Substitutions in a minibinder against a Salegentibacter DUF4142 protein

The target was a DUF4142 domain-containing protein from Salegentibacter.

Target sequence: MKKPVFIIVILLFWACKEKSQTEDTNGRQLDSITLNQPIETTNEEVILLPEARKHAINWLAYIAAQNEVDQLRNYNLQQTIESSSPISQVMESLSTSIPDSLSSNAVRARANVLTTKAKVLEQLSHRRQLDANAITEVAREIPEEFNNFKIQLNELFLKTLEDFEEELDEFKAERDTISIDSLPEA

Starting binder: PMTPEQKRERRRYRAQYALRLMRSALDIAENPPEGMDEEAVKAEVDRQLDRAGELLRELEKELEEAAQ

Backbone model:
């Protein structure tokens, strides 16, 4: 009779089963619990000291980058994936619009690292198979690298330890005693 | 004059800054960024480590004084 036909169909079923990682989930590869997990980035933020801040206050790409990093600190994985292209665009704009007064090899190098990490985040977030751990790790690195970028901006104006102490004192005085009186850079 | 809280916050900023300079120097040395030649990389690594060393030495002095 036709019993050999059933064996062939069963073998095809076993082969399909192993290869059929649900194509209907290829676009996401992640369940809703994983997507709702917070990225949990550092809350520590490098202060842009008064002299560096004067040069960055009208730098629109810097303001946008700071805003993207501030938002990223509060994202879950889904929001991070959805924001990956805007983040990449802003960091690229940052690296290509550095004002001359802030341009140095070290500053450009930090901006390039930041842009590279943002591009990796975008690339990982648009893959057919999403790797939640890889996305999360790169996303956590972006606020840290933005902190490193701000240190490089500060270092343009800090020639001595005394310069650092004076600017830190100025920043603290602005916070503690005259927060309603706007100083030029704060 | 600074309050004890303001002094502690200042020490935190110095420590954070020094740590980030050290990490930045190590990252630059291990993964030289595009656009920096070997001489520029070495000079920047040396500069950041020297700056971090200055900050840490000053921080140690301040912590010793605070412990008295």
């Amino acid at each position: 009779m036709k019993k050999p036909v059933f064996i062939i169909v069963i073998l095809l079923f076993w082969a399909c089963k192993e290869k059929s990682q649900t194509e209907d989930t290829n676009g996401r590869q992640l369940d809703s619990i994983t997507l709702n997990q917070p990225i949990e980035t550092t809350n520590e933020e490098v202060i842009l000291l008064p002299e560096a801040r004067k040069h960055a206050i009208n730098w629109l790409a810097y303001i946008a980058a700071q805003n993207e990093v501030d938002q990223l600190r509060n994202y879950n994985l889904q929001q991070t994936i959805e924001s990956s292209s805007p983040i990449s665009q802003v960091m690229e704009s940052l690296s290509t619009s550095i004002p001359d007064s802030l341009s140095s090899n070290a500053v450009r190098a930090r901006a390039n690292v930041l842009t590279t990490k943002a591009k990796v985040l975008e690339q990982l977030s648009h893959r057919r198979q999403l790797d939640a751990n890889a996305i999360t790790e790169v996303a956590r690195e972006i606020p840290e690298e933005f902190n490193n970028f701000k240190i490089q901006l500060n270092e343009l104006f800090l020639k001595t330890l005394e310069d650092f102490e004076e600017e830190l004192d100025e920043f603290k005085a602005e916070r503690d005693t005259i927060s309603i009186d706007s100083l030029p850079e704060a | 004059p600074m309050t004890p809280e303001q002094k502690r916050e200042r020490r935190r900023y110095r420590a954070q800054y020094a740590l980030r300079l050290m990490r930045s120097a190590l990252d630059i040395a291990e993964n030289p960024p595009e656009g920096m030649d070997e001489e520029a990389v070495k000079a920047e690594v040396d500069r950041q480590l020297d700056r971090a060393g200055e900050l840490l030495r000053e921080l140690e002095k301040e912590l010793e004084e605070a412990a008295q």

Every structure and every effect on binding described here was computed, and none was measured in an experiment.

Mutant 1. Tyr17Ala, Arg20Glu and Arg23Ile were made in helix 1 of the starting binder, the initial reference. Tyr17 had rested against target Ile151, Glu155 and Phe164, hydrogen-bonding to the glutamate. Arg20 had formed a salt bridge with target Glu144 and lain along Asn147 and Ile151, while Arg23 only grazed Glu144. The mutant came out behind in the prediction and was dropped. No reliable pose emerged. Losing the ring and placing an acid near Glu144 were both plausible causes, but the substitutions were not separated.

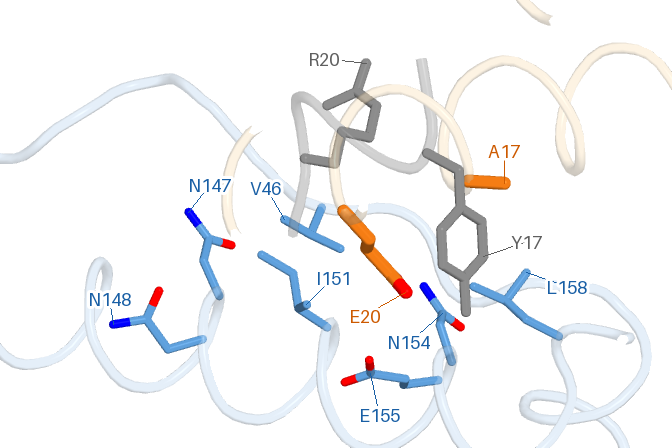
Arg20Glu and Tyr17Ala near target Asn147, Ile151 and Glu155, with old side chains gray, new ones orange and target residues blue. Here and below, any dashes link polar atoms that lie close in one sampled model; some don't hold up in repeat predictions, and the text doesn't count them.

Mutant 2. Gln6Glu and Ser24Asn in helix 1 were combined with Arg47His in helix 2. Gln6 had brushed target Lys172, Ser24 had scarcely reached target Arg110 and Gln152, and Arg47 had paired with target Glu155. Computed binding went up sharply, and this mutant became the reference. Glu6 formed a salt bridge with Lys172, Asn24 settled against target Asn148 and hydrogen-bonded to its backbone, and His47 kept only faint contact with Glu155. Binder Glu54 also gained a bond to the backbone of target Leu161. This comparison alone could not apportion the credit.

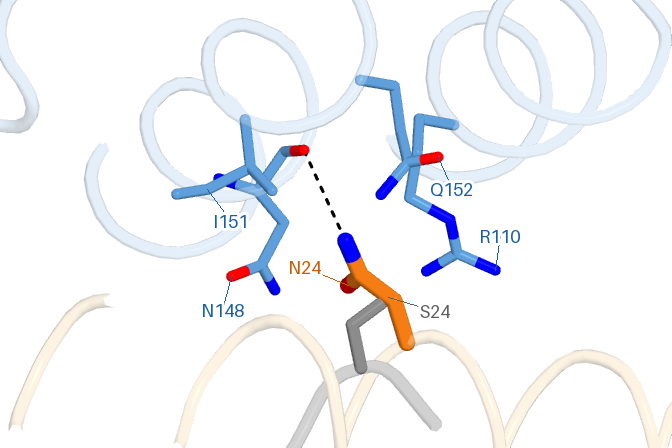
Ser24Asn among target Arg110, Asn148, Ile151 and Gln152.

Mutant 3. Asn24Ser removed the amide that bonded to the backbone of target Asn148, leaving binder Glu6 and His47 in place. The mutant underperformed heavily in silico, so Asn24 stayed. It could not be placed on the target with confidence. The reversion showed that this reference depended on Asn24, probably because serine was too short to reach the same backbone.

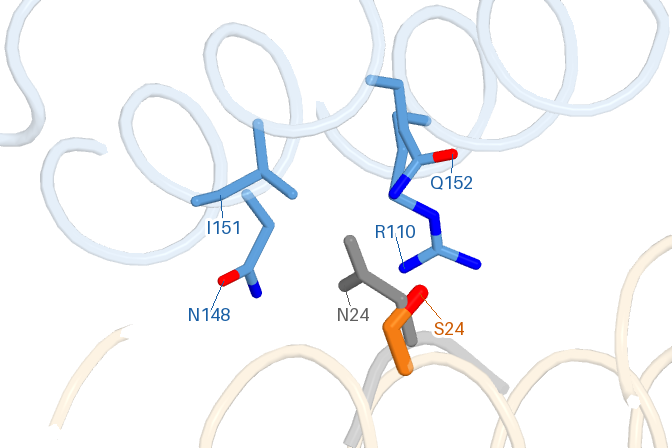
Asn24Ser, overlaid on the reference pose, with target Arg110, Asn148, Ile151 and Gln152.

Mutant 4. Arg20Lys kept the positive charge of a residue that bridged target Glu44 and Glu144, hydrogen-bonded to Asn148 and lay across Asn147 and Ile151. In the prediction it came out far behind, and arginine was retained. No dependable pose was found. Charge alone apparently did not suffice: a broad guanidinium group can engage several spaced partners in a way that lysine's amine cannot.

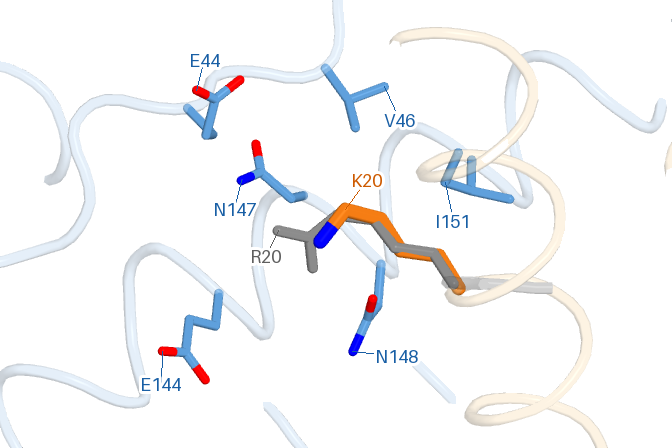
Arg20Lys near target Glu44, Glu144, Asn147 and Asn148.

Mutant 5. Arg12Lys made the same exchange at a helix 1 position that only skimmed target Glu185. Computed binding was essentially unchanged, and the reference stood. Lys12 had no persistent partner, while binder Arg51 picked up a hydrogen bond to the backbone of target Thr160. Position 12 seemed too peripheral for the shape of its cation to matter.

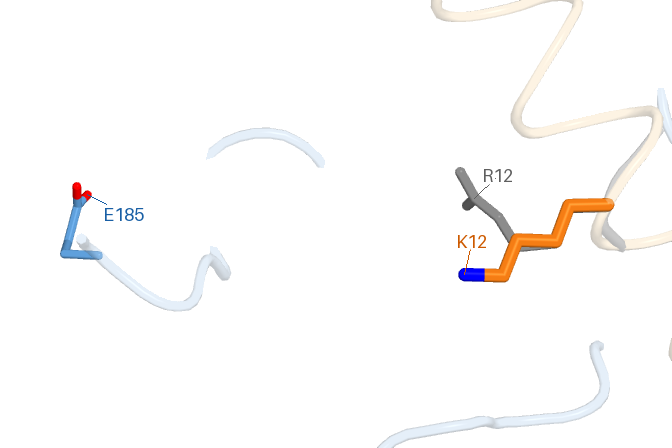
Arg12Lys with target Glu185.

Mutant 6. Gln48Leu put a hydrocarbon side chain in helix 2, where an amide had hydrogen-bonded to target Gln152. The mutant outperformed the reference by a wide margin in silico and replaced it. Leu48 nestled against target Gln152 and Glu155. Binder Tyr17 gained a hydrogen bond to target Asn154, binder Asn24 one to Gln152, and binder Arg23 a salt bridge to target Glu145, although binder Glu54 lost its backbone bond. Leucine probably suited the methylene stems of these polar target residues and helped helix 1 seat better.

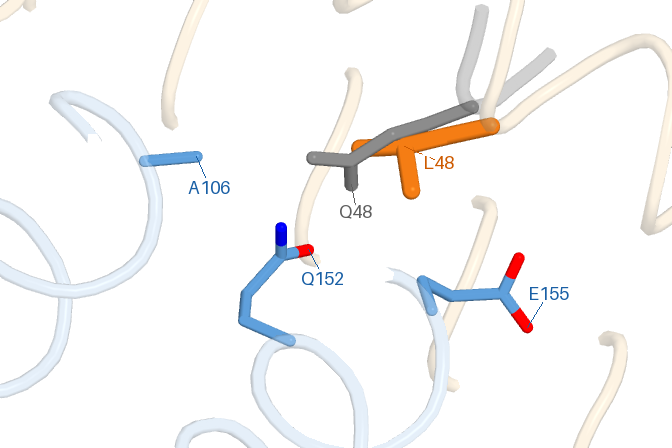
Gln48Leu beside target Ala106, Gln152 and Glu155.

Mutant 7. Asn24Ser was made in the Leu48 background, where the asparagine bonded to target Gln152 as well as the backbone of Asn148. Computed binding went down steeply, and the mutant was discarded. Its placement was again uncertain, suggesting that the packing of Leu48 could not compensate for the missing amide.

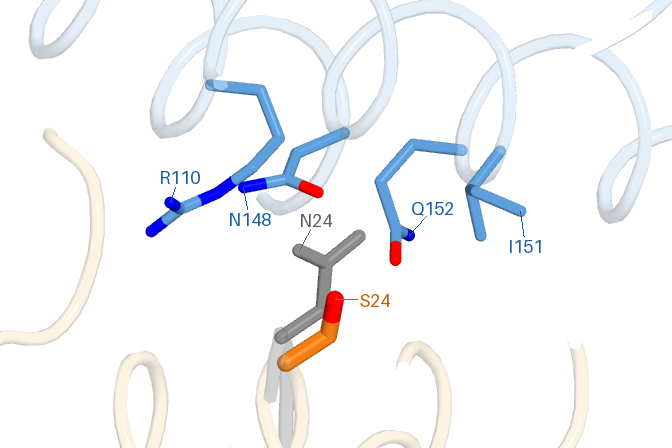
Asn24Ser, superimposed on the reference pose, among target Arg110, Asn148, Ile151 and Gln152.

Mutant 8. Asn24Thr offered a branched, hydroxyl-bearing side chain to the same target partners, Asn148 and Gln152. It came out far behind in the prediction and was not kept. Thr24 hydrogen-bonded to Asn148 and touched target Ile151 and Gln152, but the binder shifted. Its Gln16, Tyr17 and Arg23 lost their respective contacts with target Glu44, Asn154 and Glu145. Taken with the serine results, this suggested that asparagine's reach and geometry held the helix in position.

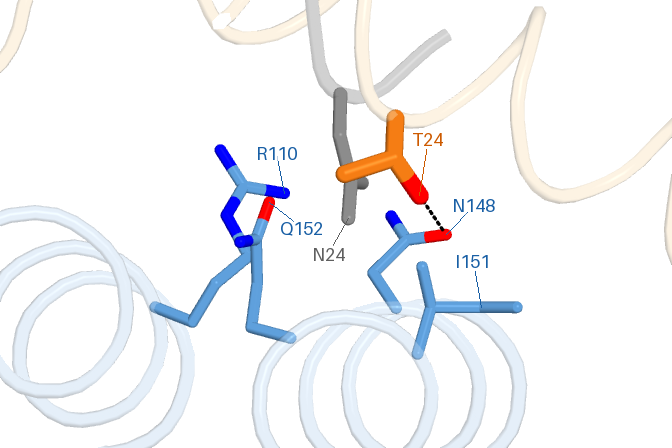
Asn24Thr with target Arg110, Asn148, Ile151 and Gln152.

Mutant 9. Tyr17Trp enlarged a ring that lay against target Ile151 and Phe164 and hydrogen-bonded to Asn154 and Glu155. The mutant drew roughly level in silico, so tyrosine remained. Trp17 kept that packing and the bond to Glu155, and also reached target Leu49 and Leu158. Other contacts were traded: binder Ile28 met target Ala109, for example, while binder Tyr13 and Gln16 lost their packing against target Ile47 and Glu44. The gains and losses appeared to cancel.

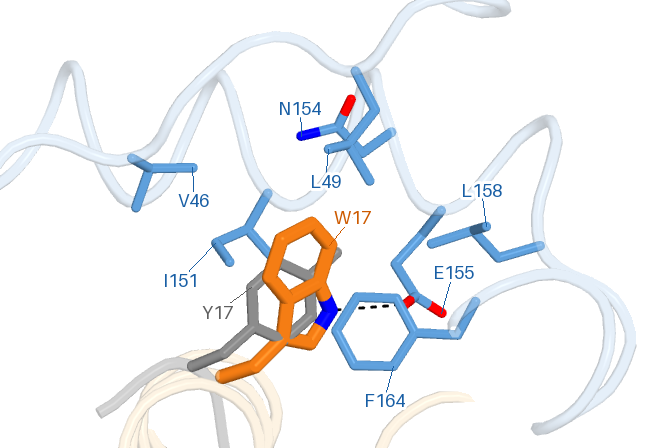
Tyr17Trp among target Leu49, Ile151, Asn154, Glu155, Leu158 and Phe164.

Mutant 10. Arg14Leu replaced a helix 1 residue that leaned on target Phe164 and formed a salt bridge with Glu165. Computed binding went up, making this the new reference. Leu14 retained the contact with Phe164. The salt bridge was gone, binder Arg10 lost contacts with target Glu165 and Leu168, and binder Glu58 now sat near the like-charged Glu165. The contacts did not readily explain the gain, though leucine may have covered the aromatic ring at a lower cost in desolvation.

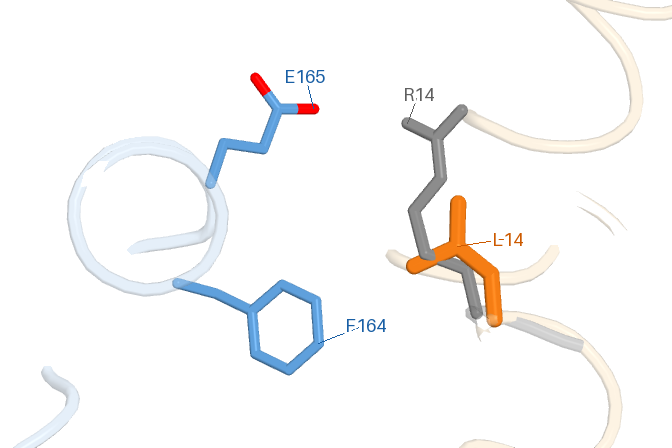
Arg14Leu beside target Phe164 and Glu165.

Mutant 11. Leu48Asn put a polar group of similar size in place of the leucine resting on target Gln152. The mutant underperformed severely in silico, and Leu48 was kept. The binder adopted a different pose, in which Asn48 had no lasting contact with the target. Since both glutamine and asparagine trailed leucine, nonpolar packing was the likely requirement here.

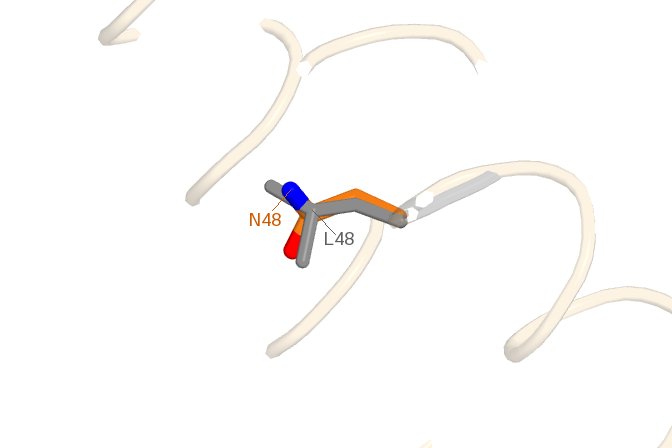
Leu48Asn, with the reference binder laid onto the mutant's pose and no target residue near enough to draw.

Mutant 12. Arg20Met introduced a long, uncharged side chain. The arginine had paired with target Glu44 and Glu144, bonded to Asn148 and the Glu144 backbone, and covered Asn147 and Ile151. The prediction put the mutant far behind, leaving the reference unchanged. No trustworthy pose resulted. Neither methionine's length nor lysine's charge had been enough, which pointed to the guanidinium group itself.

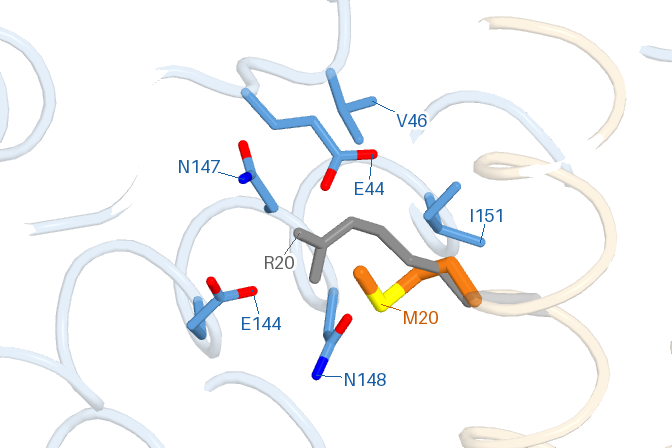
Arg20Met, overlaid on the reference pose, near target Glu44, Glu144, Asn148 and Ile151.

Mutant 13. His47Asp placed an acid in helix 2 where the histidine, by this stage, hydrogen-bonded to target Glu155. Computed binding went down markedly, and histidine stayed. The complex could not be modelled with confidence. Repulsion from Glu155 was the likely cause, as both arginine and histidine had been accommodated beside it.

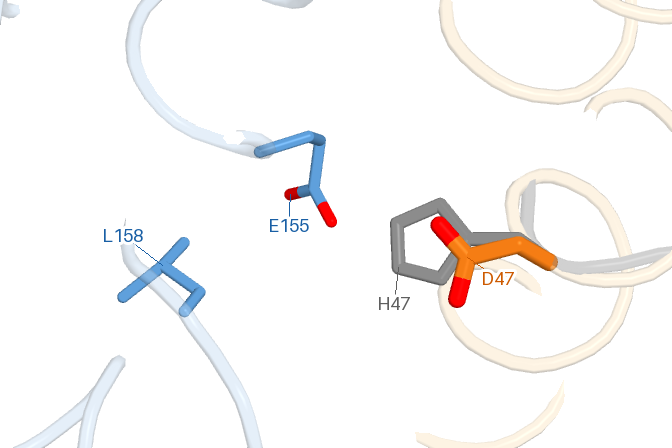
His47Asp, laid onto the reference pose, with target Glu155 and Leu158.

Mutant 14. Tyr17Leu exchanged an aromatic side chain for an aliphatic one. The tyrosine had contacted target Val46, Ile151 and Phe164 and hydrogen-bonded to Asn154 and Glu155. In silico the mutant greatly underperformed, and it was set aside. Leu17 still touched Ile151 and Phe164 but made neither hydrogen bond. Among other rearrangements, binder Arg20 lost its bond to the target Glu144 backbone, and binder Asn24 its bond to target Gln152. With tryptophan tolerated, the site seemed to favor a large ring bearing a hydrogen-bond donor.

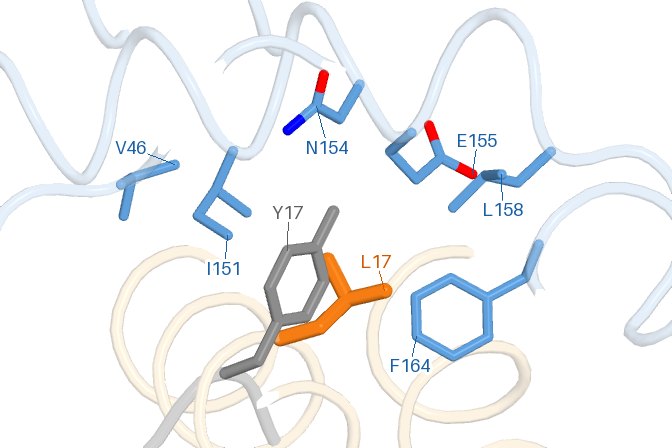
Tyr17Leu among target Val46, Ile151, Asn154, Glu155 and Phe164.

Mutant 15. Arg51Glu reversed the charge of a helix 2 residue that formed a salt bridge with target Glu155, lay along Leu158 and Thr160, and bonded to the Leu158 backbone. It came out far behind in the prediction and was rejected. No convincing pose was obtained. Glutamate presumably repelled Glu155 and could not replace arginine as a hydrogen-bond donor.

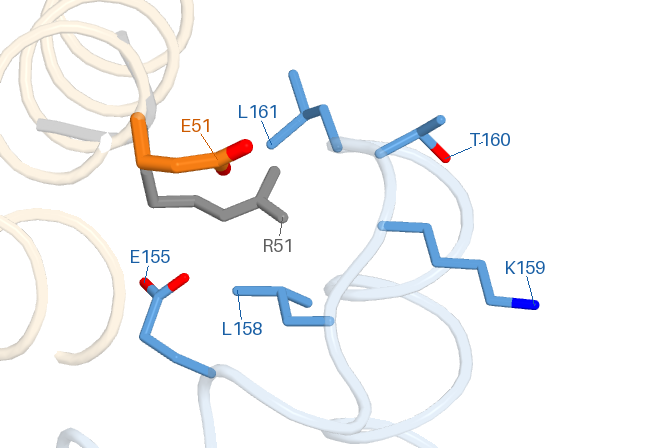
Arg51Glu near target Glu155, Leu158, Lys159 and Thr160.

The best design overall was mutant 10, carrying Gln6Glu, Arg14Leu, Ser24Asn, Arg47His and Gln48Leu. It came out far ahead of the starting binder in the prediction, with a confidently modelled interface.

Final binder: PMTPEEKRERRRYLAQYALRLMRNALDIAENPPEGMDEEAVKAEVDHLLDRAGELLRELEKELEEAAQ

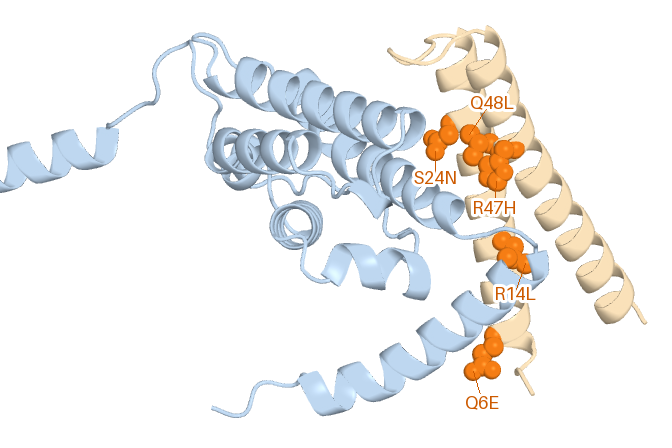
The whole final complex, with the target pale blue, the binder pale orange and side chains that differ from the start as orange spheres.

Against this target, the predictions favored an interface carried by binder positions 17, 20 and 24 in helix 1 and 48 and 51 in helix 2. Position 17 called for a hydrogen-bonding aromatic, tyrosine or tryptophan, against target Ile151, Glu155 and Phe164. Position 20 called for arginine between target Glu44 and Glu144, and position 24 for asparagine reaching target Gln152 and the Asn148 backbone. Leucine was preferred at 48, against target Gln152, and by a smaller margin at 14, against target Phe164. Binder Arg51 and His47 supplied donors for target Glu155. The predictions disfavored acids at 47 or 51, amides at 48, short hydroxyl side chains at 24, leucine at 17, and lysine or methionine at 20.